User: A loop phenylalanine sits beside a proline on my target, an S1 motif domain-containing protein from Micrococcales. How does the starting nanobody meet it?

Target: MDDQLLVVGDVITATVTRSLPFGVLVEYADVSGLAKGVDGAPGDKLSLRVLEFDSSQRRFSAELA

Starting nanobody: AVQLQASGGGFVQPGGSLRLSCAASGFSVSDYAMGWFRQAPGKEREFVSAITKLFGRPYYADSVKGRFTISRDNSKNTVYLQMNSLRAEDTATYYCAAIDYEGDSGETKYYWGQGTQVTVSS

Backbone model:
Amino acid sequence: MDDQLLVVGDVITATVTRSLPFGVLVEYADVSGLAKGVDGAPGDKLSLRVLEFDSSQRRFSAELA
Amino acid sequence: AVQLQASGGGFVQPGGSLRLSCAASGFSVSDYAMGWFRQAPGKEREFVSAITKLFGRPYYADSVKGRFTISRDNSKNTVYLQMNSLRAEDTATYYCAAIDYEGDSGETKYYWGQGTQVTVSS
């Protein structure tokens, strides 16, 4: 049970999985997220600050740390 | 069938306001990220604004921050773009889209509405 995989304010290293017009989709520890306002290619590693996390949906939002 | 119907375009003077609407049928606007894009003649379609599914977080292109506001009304299954302080460079055909980036395929899918023309001139 992974109810607290991420905490708002955490700095994590996540891997870009897909680019979007408004940011990039990323993955950290099998949890998917959206990093806003940043470019990246699949496979890129980003240092991100977690802005929001929903443990039931296993999704987060983030920005560059 | 998934359908998006955009409306609210028109002619407006610089400094004026318009509100675009994007009514959805065949799906719920709460199930996708929803976005607005625009295309001026001779230019590529560009991102304007989006509102995310889970957190409802709005995003804006730098050129429209502080002037445009995206919102979602789940009870009317509609997304809005309030455009204030309009400028000549905002002239474009505006398109709404449902954006599915959480599907099993790993591909981002766009479901586009018809464009609505916005013209800002003296």

Reply: With each chain numbered sequentially, that is the target's F22, contacted by the binder's F47, A50, Y59 and Y101. The binder's CDR2 loop also covers a largely polar stretch from target E52 to S61, while CDR3 reaches target R18 and L20. All structures and outcomes here are computed predictions about the interface, not measurements.

User: Each trial starts from the incumbent, the best design so far. What do the binder mutations L54Y, F55Y and R57K do?

Reply: They rank worse than the start. Binder L54 and F55 originally lie against target D54, R59 and their neighbours, and binder R57 forms a salt bridge with target E52. The variant cannot be placed reliably, so its contacts are unknown and no single mutation can be blamed.

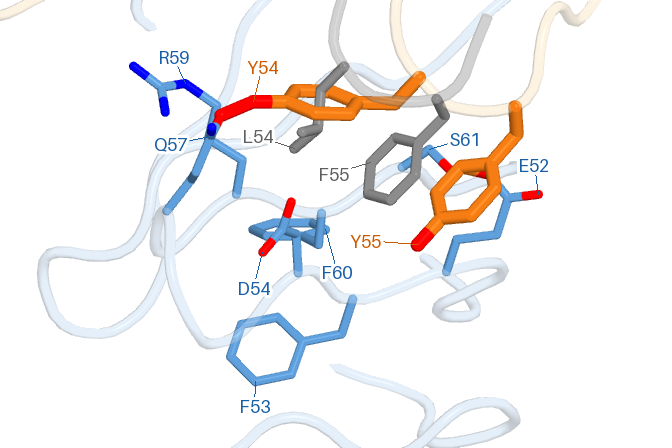
F55Y and L54Y near target E52, D54, Q57 and R59, with old side chains gray, new ones orange and target residues blue. These views use one predicted model apiece and draw its polar contacts as dashes; the text follows the consensus of the predictions, so the two can differ.

User: What about Y59M?

Reply: It is predicted to be harmless, with no gain, so the start stays. Methionine touches target F22, L34 and K36 just as tyrosine does, suggesting that a flexible nonpolar chain can stand in for the ring in this design.

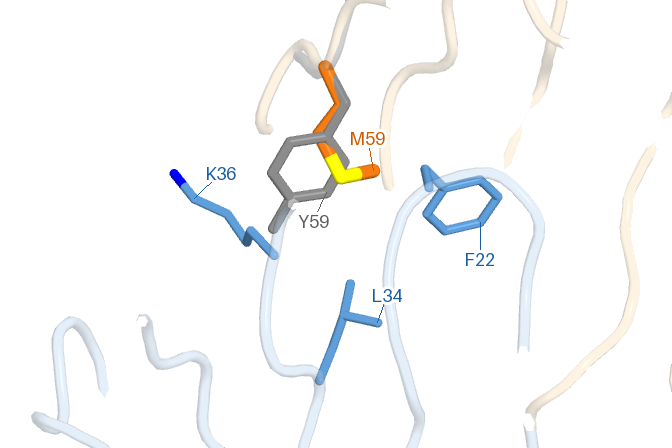
Y59M beside target F22, L34 and K36.

User: And G106S?

Reply: It ranks about the same and is not kept. Binder position 106 hydrogen bonds to target R18 through its backbone, which either residue supplies. Binder S105 gains a backbone bond to that arginine, without evident benefit.

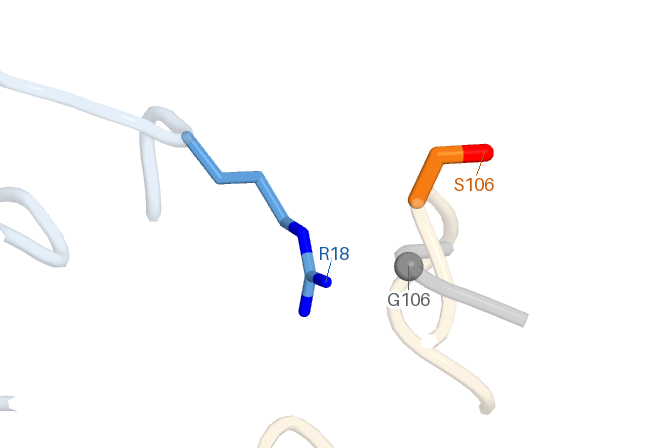
G106S beside target R18.

User: How do F55N, Y101D and G106D fare together?

Reply: The variant is predicted to bind far worse, and has no dependable placement. Binder F55 ordinarily rests against target E52 to D54 and R59 to S61, while binder Y101 covers target L20, F22 and L25. Trading both rings for small polar groups probably sacrifices buried surface, though G106D may contribute too.

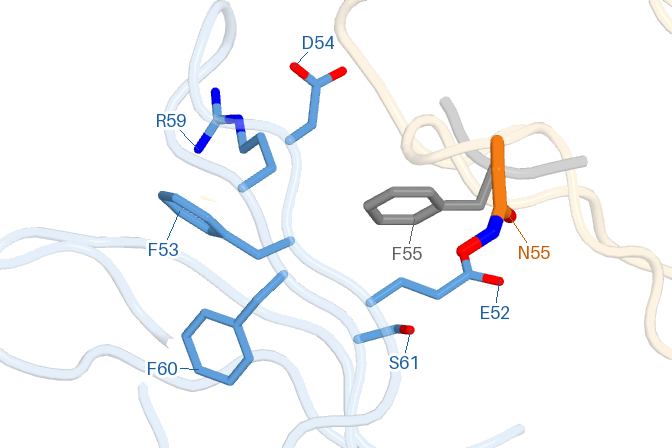
F55N among target E52 to D54 and R59 to S61.

User: What does E102D do alone?

Reply: It ranks far worse. Binder E102 only grazes target R59, yet shortening it by one carbon, with the same charge, leaves the modelled complex uncertain. That faint contact does not explain so large a loss.

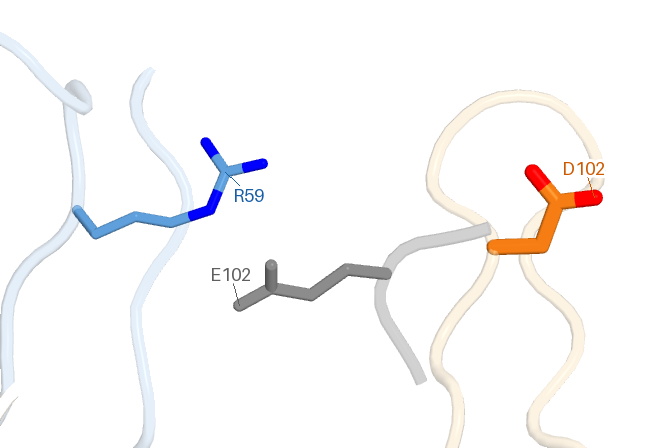
E102D near target R59, with the variant laid onto the earlier design's pose.

User: What about T52V, K53R and K109Y?

Reply: This trial ranks about level with the start, which remains the incumbent. Binder position 52 goes from brushing target L34 to resting on target F22, and the new R53 hydrogen bonds to target Q57. Binder position 109 has no lasting contact either way. Binder L54 picks up target F60, but binder F55 loses target R59, F60 and S61, so gains and losses may cancel.

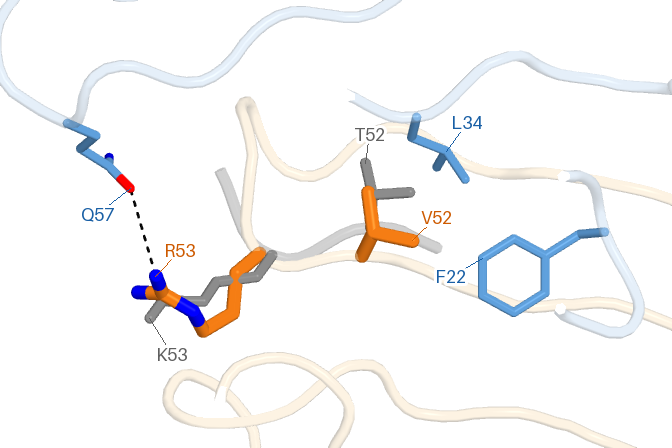
T52V and K53R with target F22, L34 and Q57.

User: And Y101V with T108W?

Reply: The pair is predicted to be very harmful. In the incumbent, both binder residues touch target L20 and hydrogen bond to target R18, Y101 through its backbone. Valine may underfill the nonpolar patch, or tryptophan may crowd it, but there is no trustworthy model of the variant to distinguish these.

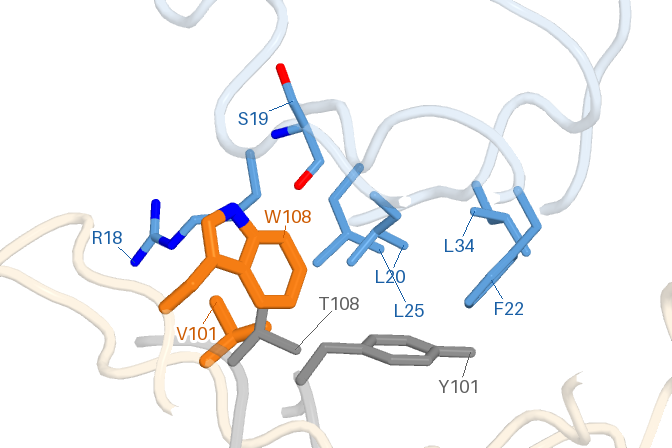
Y101V and T108W near target R18, L20, F22 and L25.

User: What happens with K53R, F55W and G106S?

Reply: This design is predicted to bind far more tightly and becomes the incumbent. Binder K53 has no stable partner, whereas R53 hydrogen bonds to target Q57, despite lying near the positive target R59. Binder W55 touches the same residues as the phenylalanine, S106 keeps the backbone bond to target R18, and binder E102 gains one to target R59.

Tryptophan's broader ring plausibly covers the strands more fully, since even charged side chains offer nonpolar stems. G106S alone and K53R in other company make little difference, which points toward F55W, but no trial isolates it.

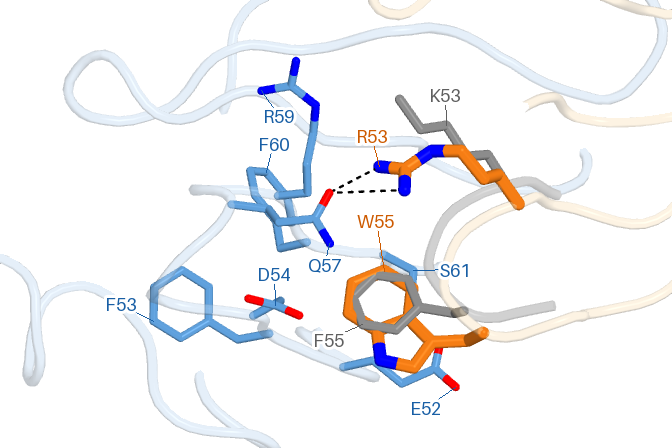
F55W and K53R against target E52 to D54, Q57 and R59 to S61.

User: From that incumbent, what do Y59N, Y101F and Y110F do?

Reply: They rank far worse, leaving the binder's position unresolved. In the incumbent, binder Y59 and Y101 both meet target F22, and Y110 skims target P21. Losing the ring at 59 is the largest chemical change and a reasonable suspect, although either of the other lost hydroxyls could matter.

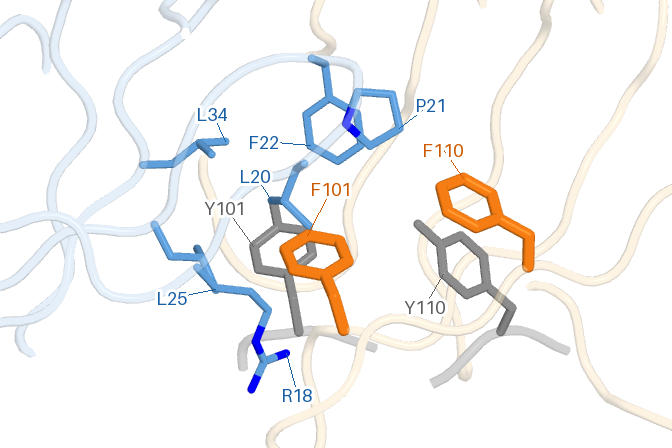
Y101F and Y110F near target L20, P21, F22 and L25.

User: How does Y59M fare in this background?

Reply: Now it is predicted to bind more weakly. Methionine still reaches target F22, L34 and K36, so the contacts do not explain the difference. A mutation tolerated in one design can carry a cost in a close relative.

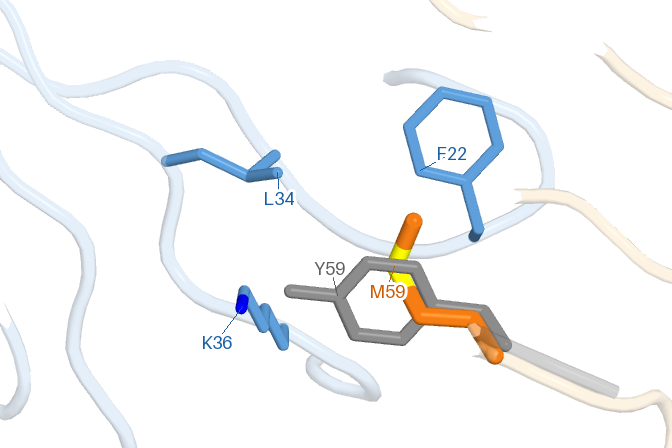
Y59M against target F22, L34 and K36.

User: What about R53K, Y59F and T108L?

Reply: Together they are predicted to be very harmful, and no reliable complex emerges. Leucine lacks the hydroxyl with which binder T108 bonds to target R18, and lysine may not reach target Q57 as arginine does. Phenylalanine retains the ring that meets target F22, but this trial cannot separate the three effects.

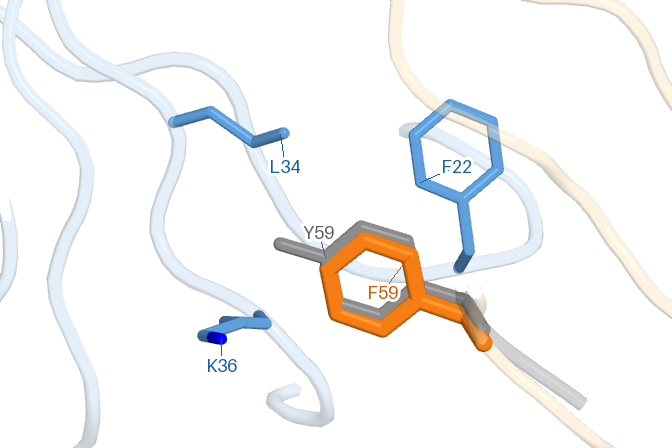
Y59F beside target F22, L34 and K36.

User: And R53M with W55H?

Reply: That variant is predicted to bind far more weakly. Its arrangement is uncertain, but methionine cannot reproduce arginine's hydrogen bond to target Q57, and histidine offers the target strands a smaller, more polar ring than tryptophan. Either change could be responsible.

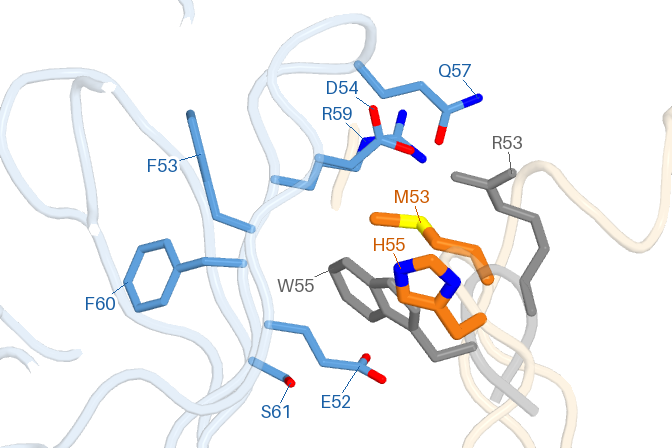
W55H and R53M near target E52 to D54, Q57 and R59 to S61.

User: What do L54V, R57K and Y101V give?

Reply: They rank far worse, with no convincing fit to the target. Each shortens a binder side chain in contact: L54 with target D54 and R59, R57 with target E52, and Y101 with target L20, F22 and L25. Both trials containing Y101V fall heavily, hinting that valine is too small there, though neither tests it alone.

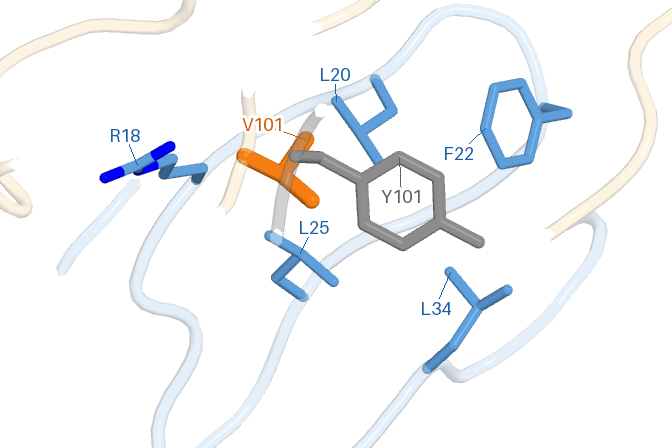
Y101V near target L20, F22 and L25.

User: How about R53G and T108P?

Reply: The result is predicted to bind much worse. The mutations remove side chains that hydrogen bond to target Q57 and R18, respectively. Glycine also loosens a backbone while proline constrains it, so the loops may change shape, but the prediction is too uncertain to show this.

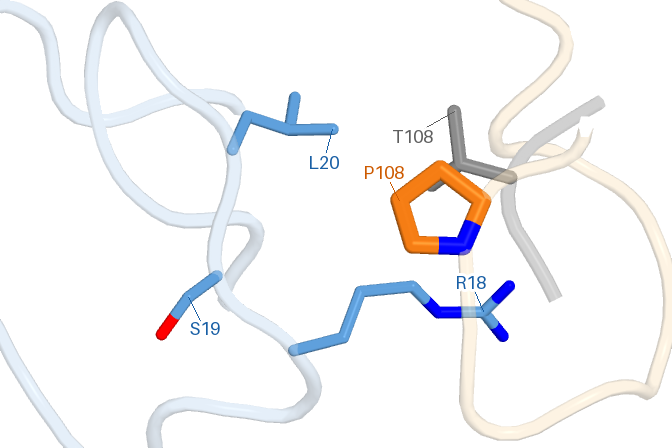
T108P beside target R18, S19 and L20.

User: What happens with R57N and P58T?

Reply: The pair ranks better, and both mutations join the incumbent. Binder position 57 exchanges its salt bridge with target E52 for a hydrogen bond, while position 58 has no persistent target contact before or after. Binder T108 loses its bond to target R18. These contacts do not account for the gain. Perhaps a shorter side chain is easier to hold in place, or replacing proline lets CDR2 settle.

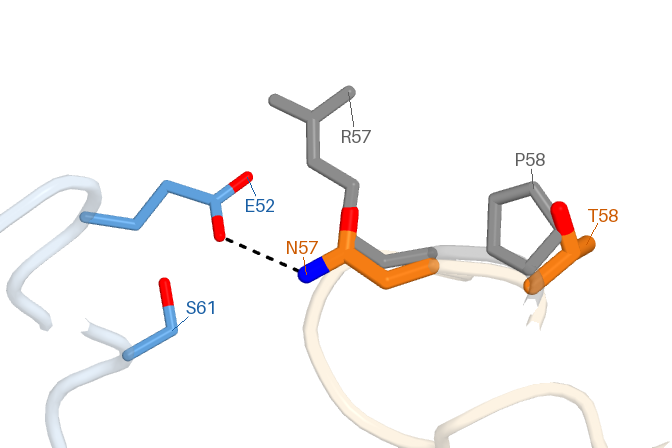
R57N and P58T near target E52 and S61.

User: And S105A, S106N and T108R?

Reply: They are predicted to be strongly harmful, with no credible placement. In the incumbent, binder S105 brushes target R18, the S106 backbone bonds to it, and binder T108 leans on target L20. A new arginine might repel target R18, although the serine replacements could also disturb the loop.

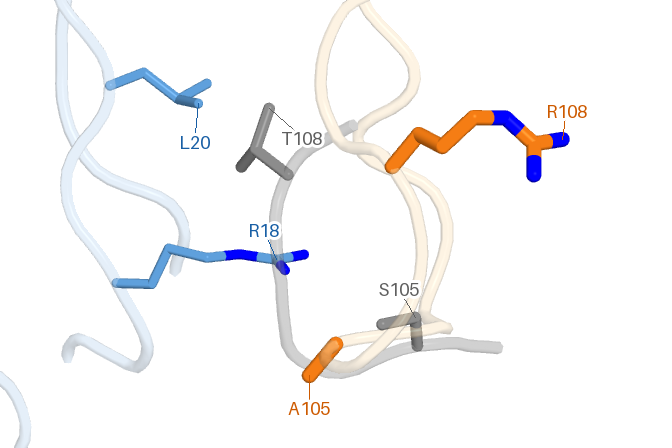
T108R and S105A near target R18 and L20, with the variant laid onto the earlier design's pose.

User: What does Y59F do by itself?

Reply: It is predicted to be helpful and is carried forward. The ring still contacts target F22, L34 and K36. Binder N57 now touches and hydrogen bonds to target K36, and binder T108 regains its bond to target R18. Dropping the hydroxyl may suit this mostly nonpolar patch and let the neighbours adjust. The earlier loss with Y59F therefore probably reflects R53K, T108L or the different background.

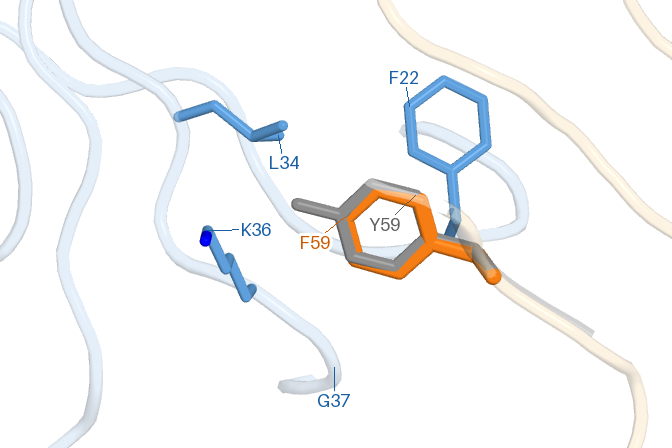
Y59F with target F22, L34, K36 and G37.

User: What about N57H with Y101Q?

Reply: They rank far worse, so the incumbent stands. Binder H57 preserves the bonds to target K36 and E52, but Q101 keeps only target L25, losing R18, L20 and F22. Elsewhere in CDR3, E102 lets go of target R59 and S106 of target R18. New contacts from binder D100 to target R18, and from binder T108 to target R18 and S19, do not compensate. Losing the ring at 101 is the likelier cause, though it is not isolated.

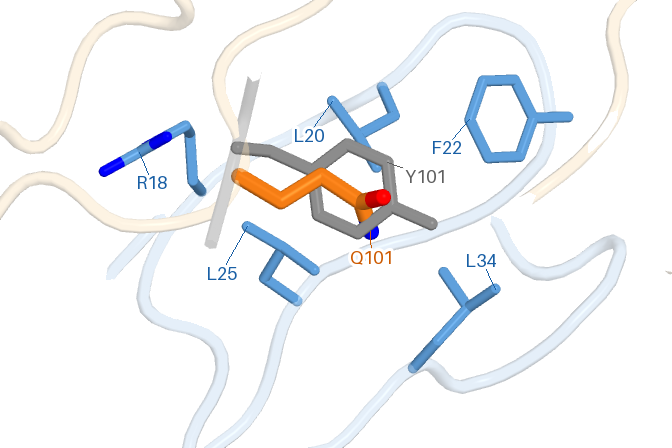
Y101Q near target R18, L20, F22 and L25.

User: Which design is best overall?

Reply: The incumbent carrying K53R, F55W, R57N, P58T, Y59F and G106S. It ranks far better than the start, and its interface is predicted with confidence.

Final nanobody: AVQLQASGGGFVQPGGSLRLSCAASGFSVSDYAMGWFRQAPGKEREFVSAITRLWGNTFYADSVKGRFTISRDNSKNTVYLQMNSLRAEDTATYYCAAIDYEGDSSETKYYWGQGTQVTVSS

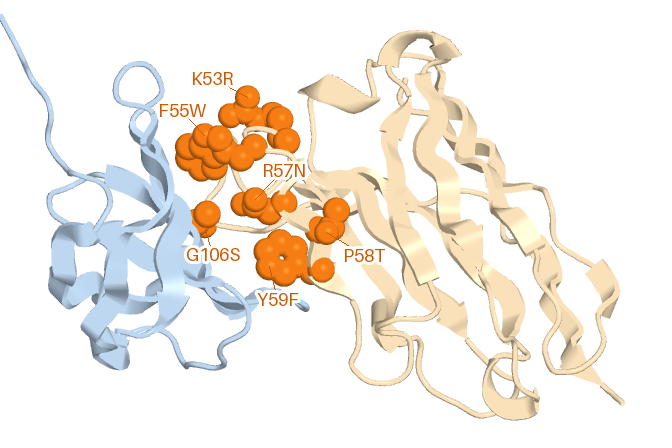
The whole final complex, with the target pale blue, the binder pale orange and side chains that differ from the start as orange spheres.

User: What does this target want from a binder?

Reply: The predictions favor aromatic cover around target P21 and F22, supplied by binder F37, F47, F59 and Y101. At binder position 59, phenylalanine ranks above tyrosine, while methionine at best matches tyrosine. Over the target strands around F53 and F60, they favor a broad ring, binder W55, accompanied by L54 and by R53 reaching target Q57.

Hydrogen bonds complete the modelled interface. Neutral N57 on the binder, introduced with T58, serves target K36 and E52, so a salt bridge appears unnecessary there. Target R18 is met by the CDR3 backbone and by the small, hydroxyl-bearing T108.

The predictions disfavor shortening binder E102. They also disfavor combinations that shrink the side chains at binder positions 55 or 101, or put bulk, positive charge or proline at 108, although those warnings rest on mutations tried in groups.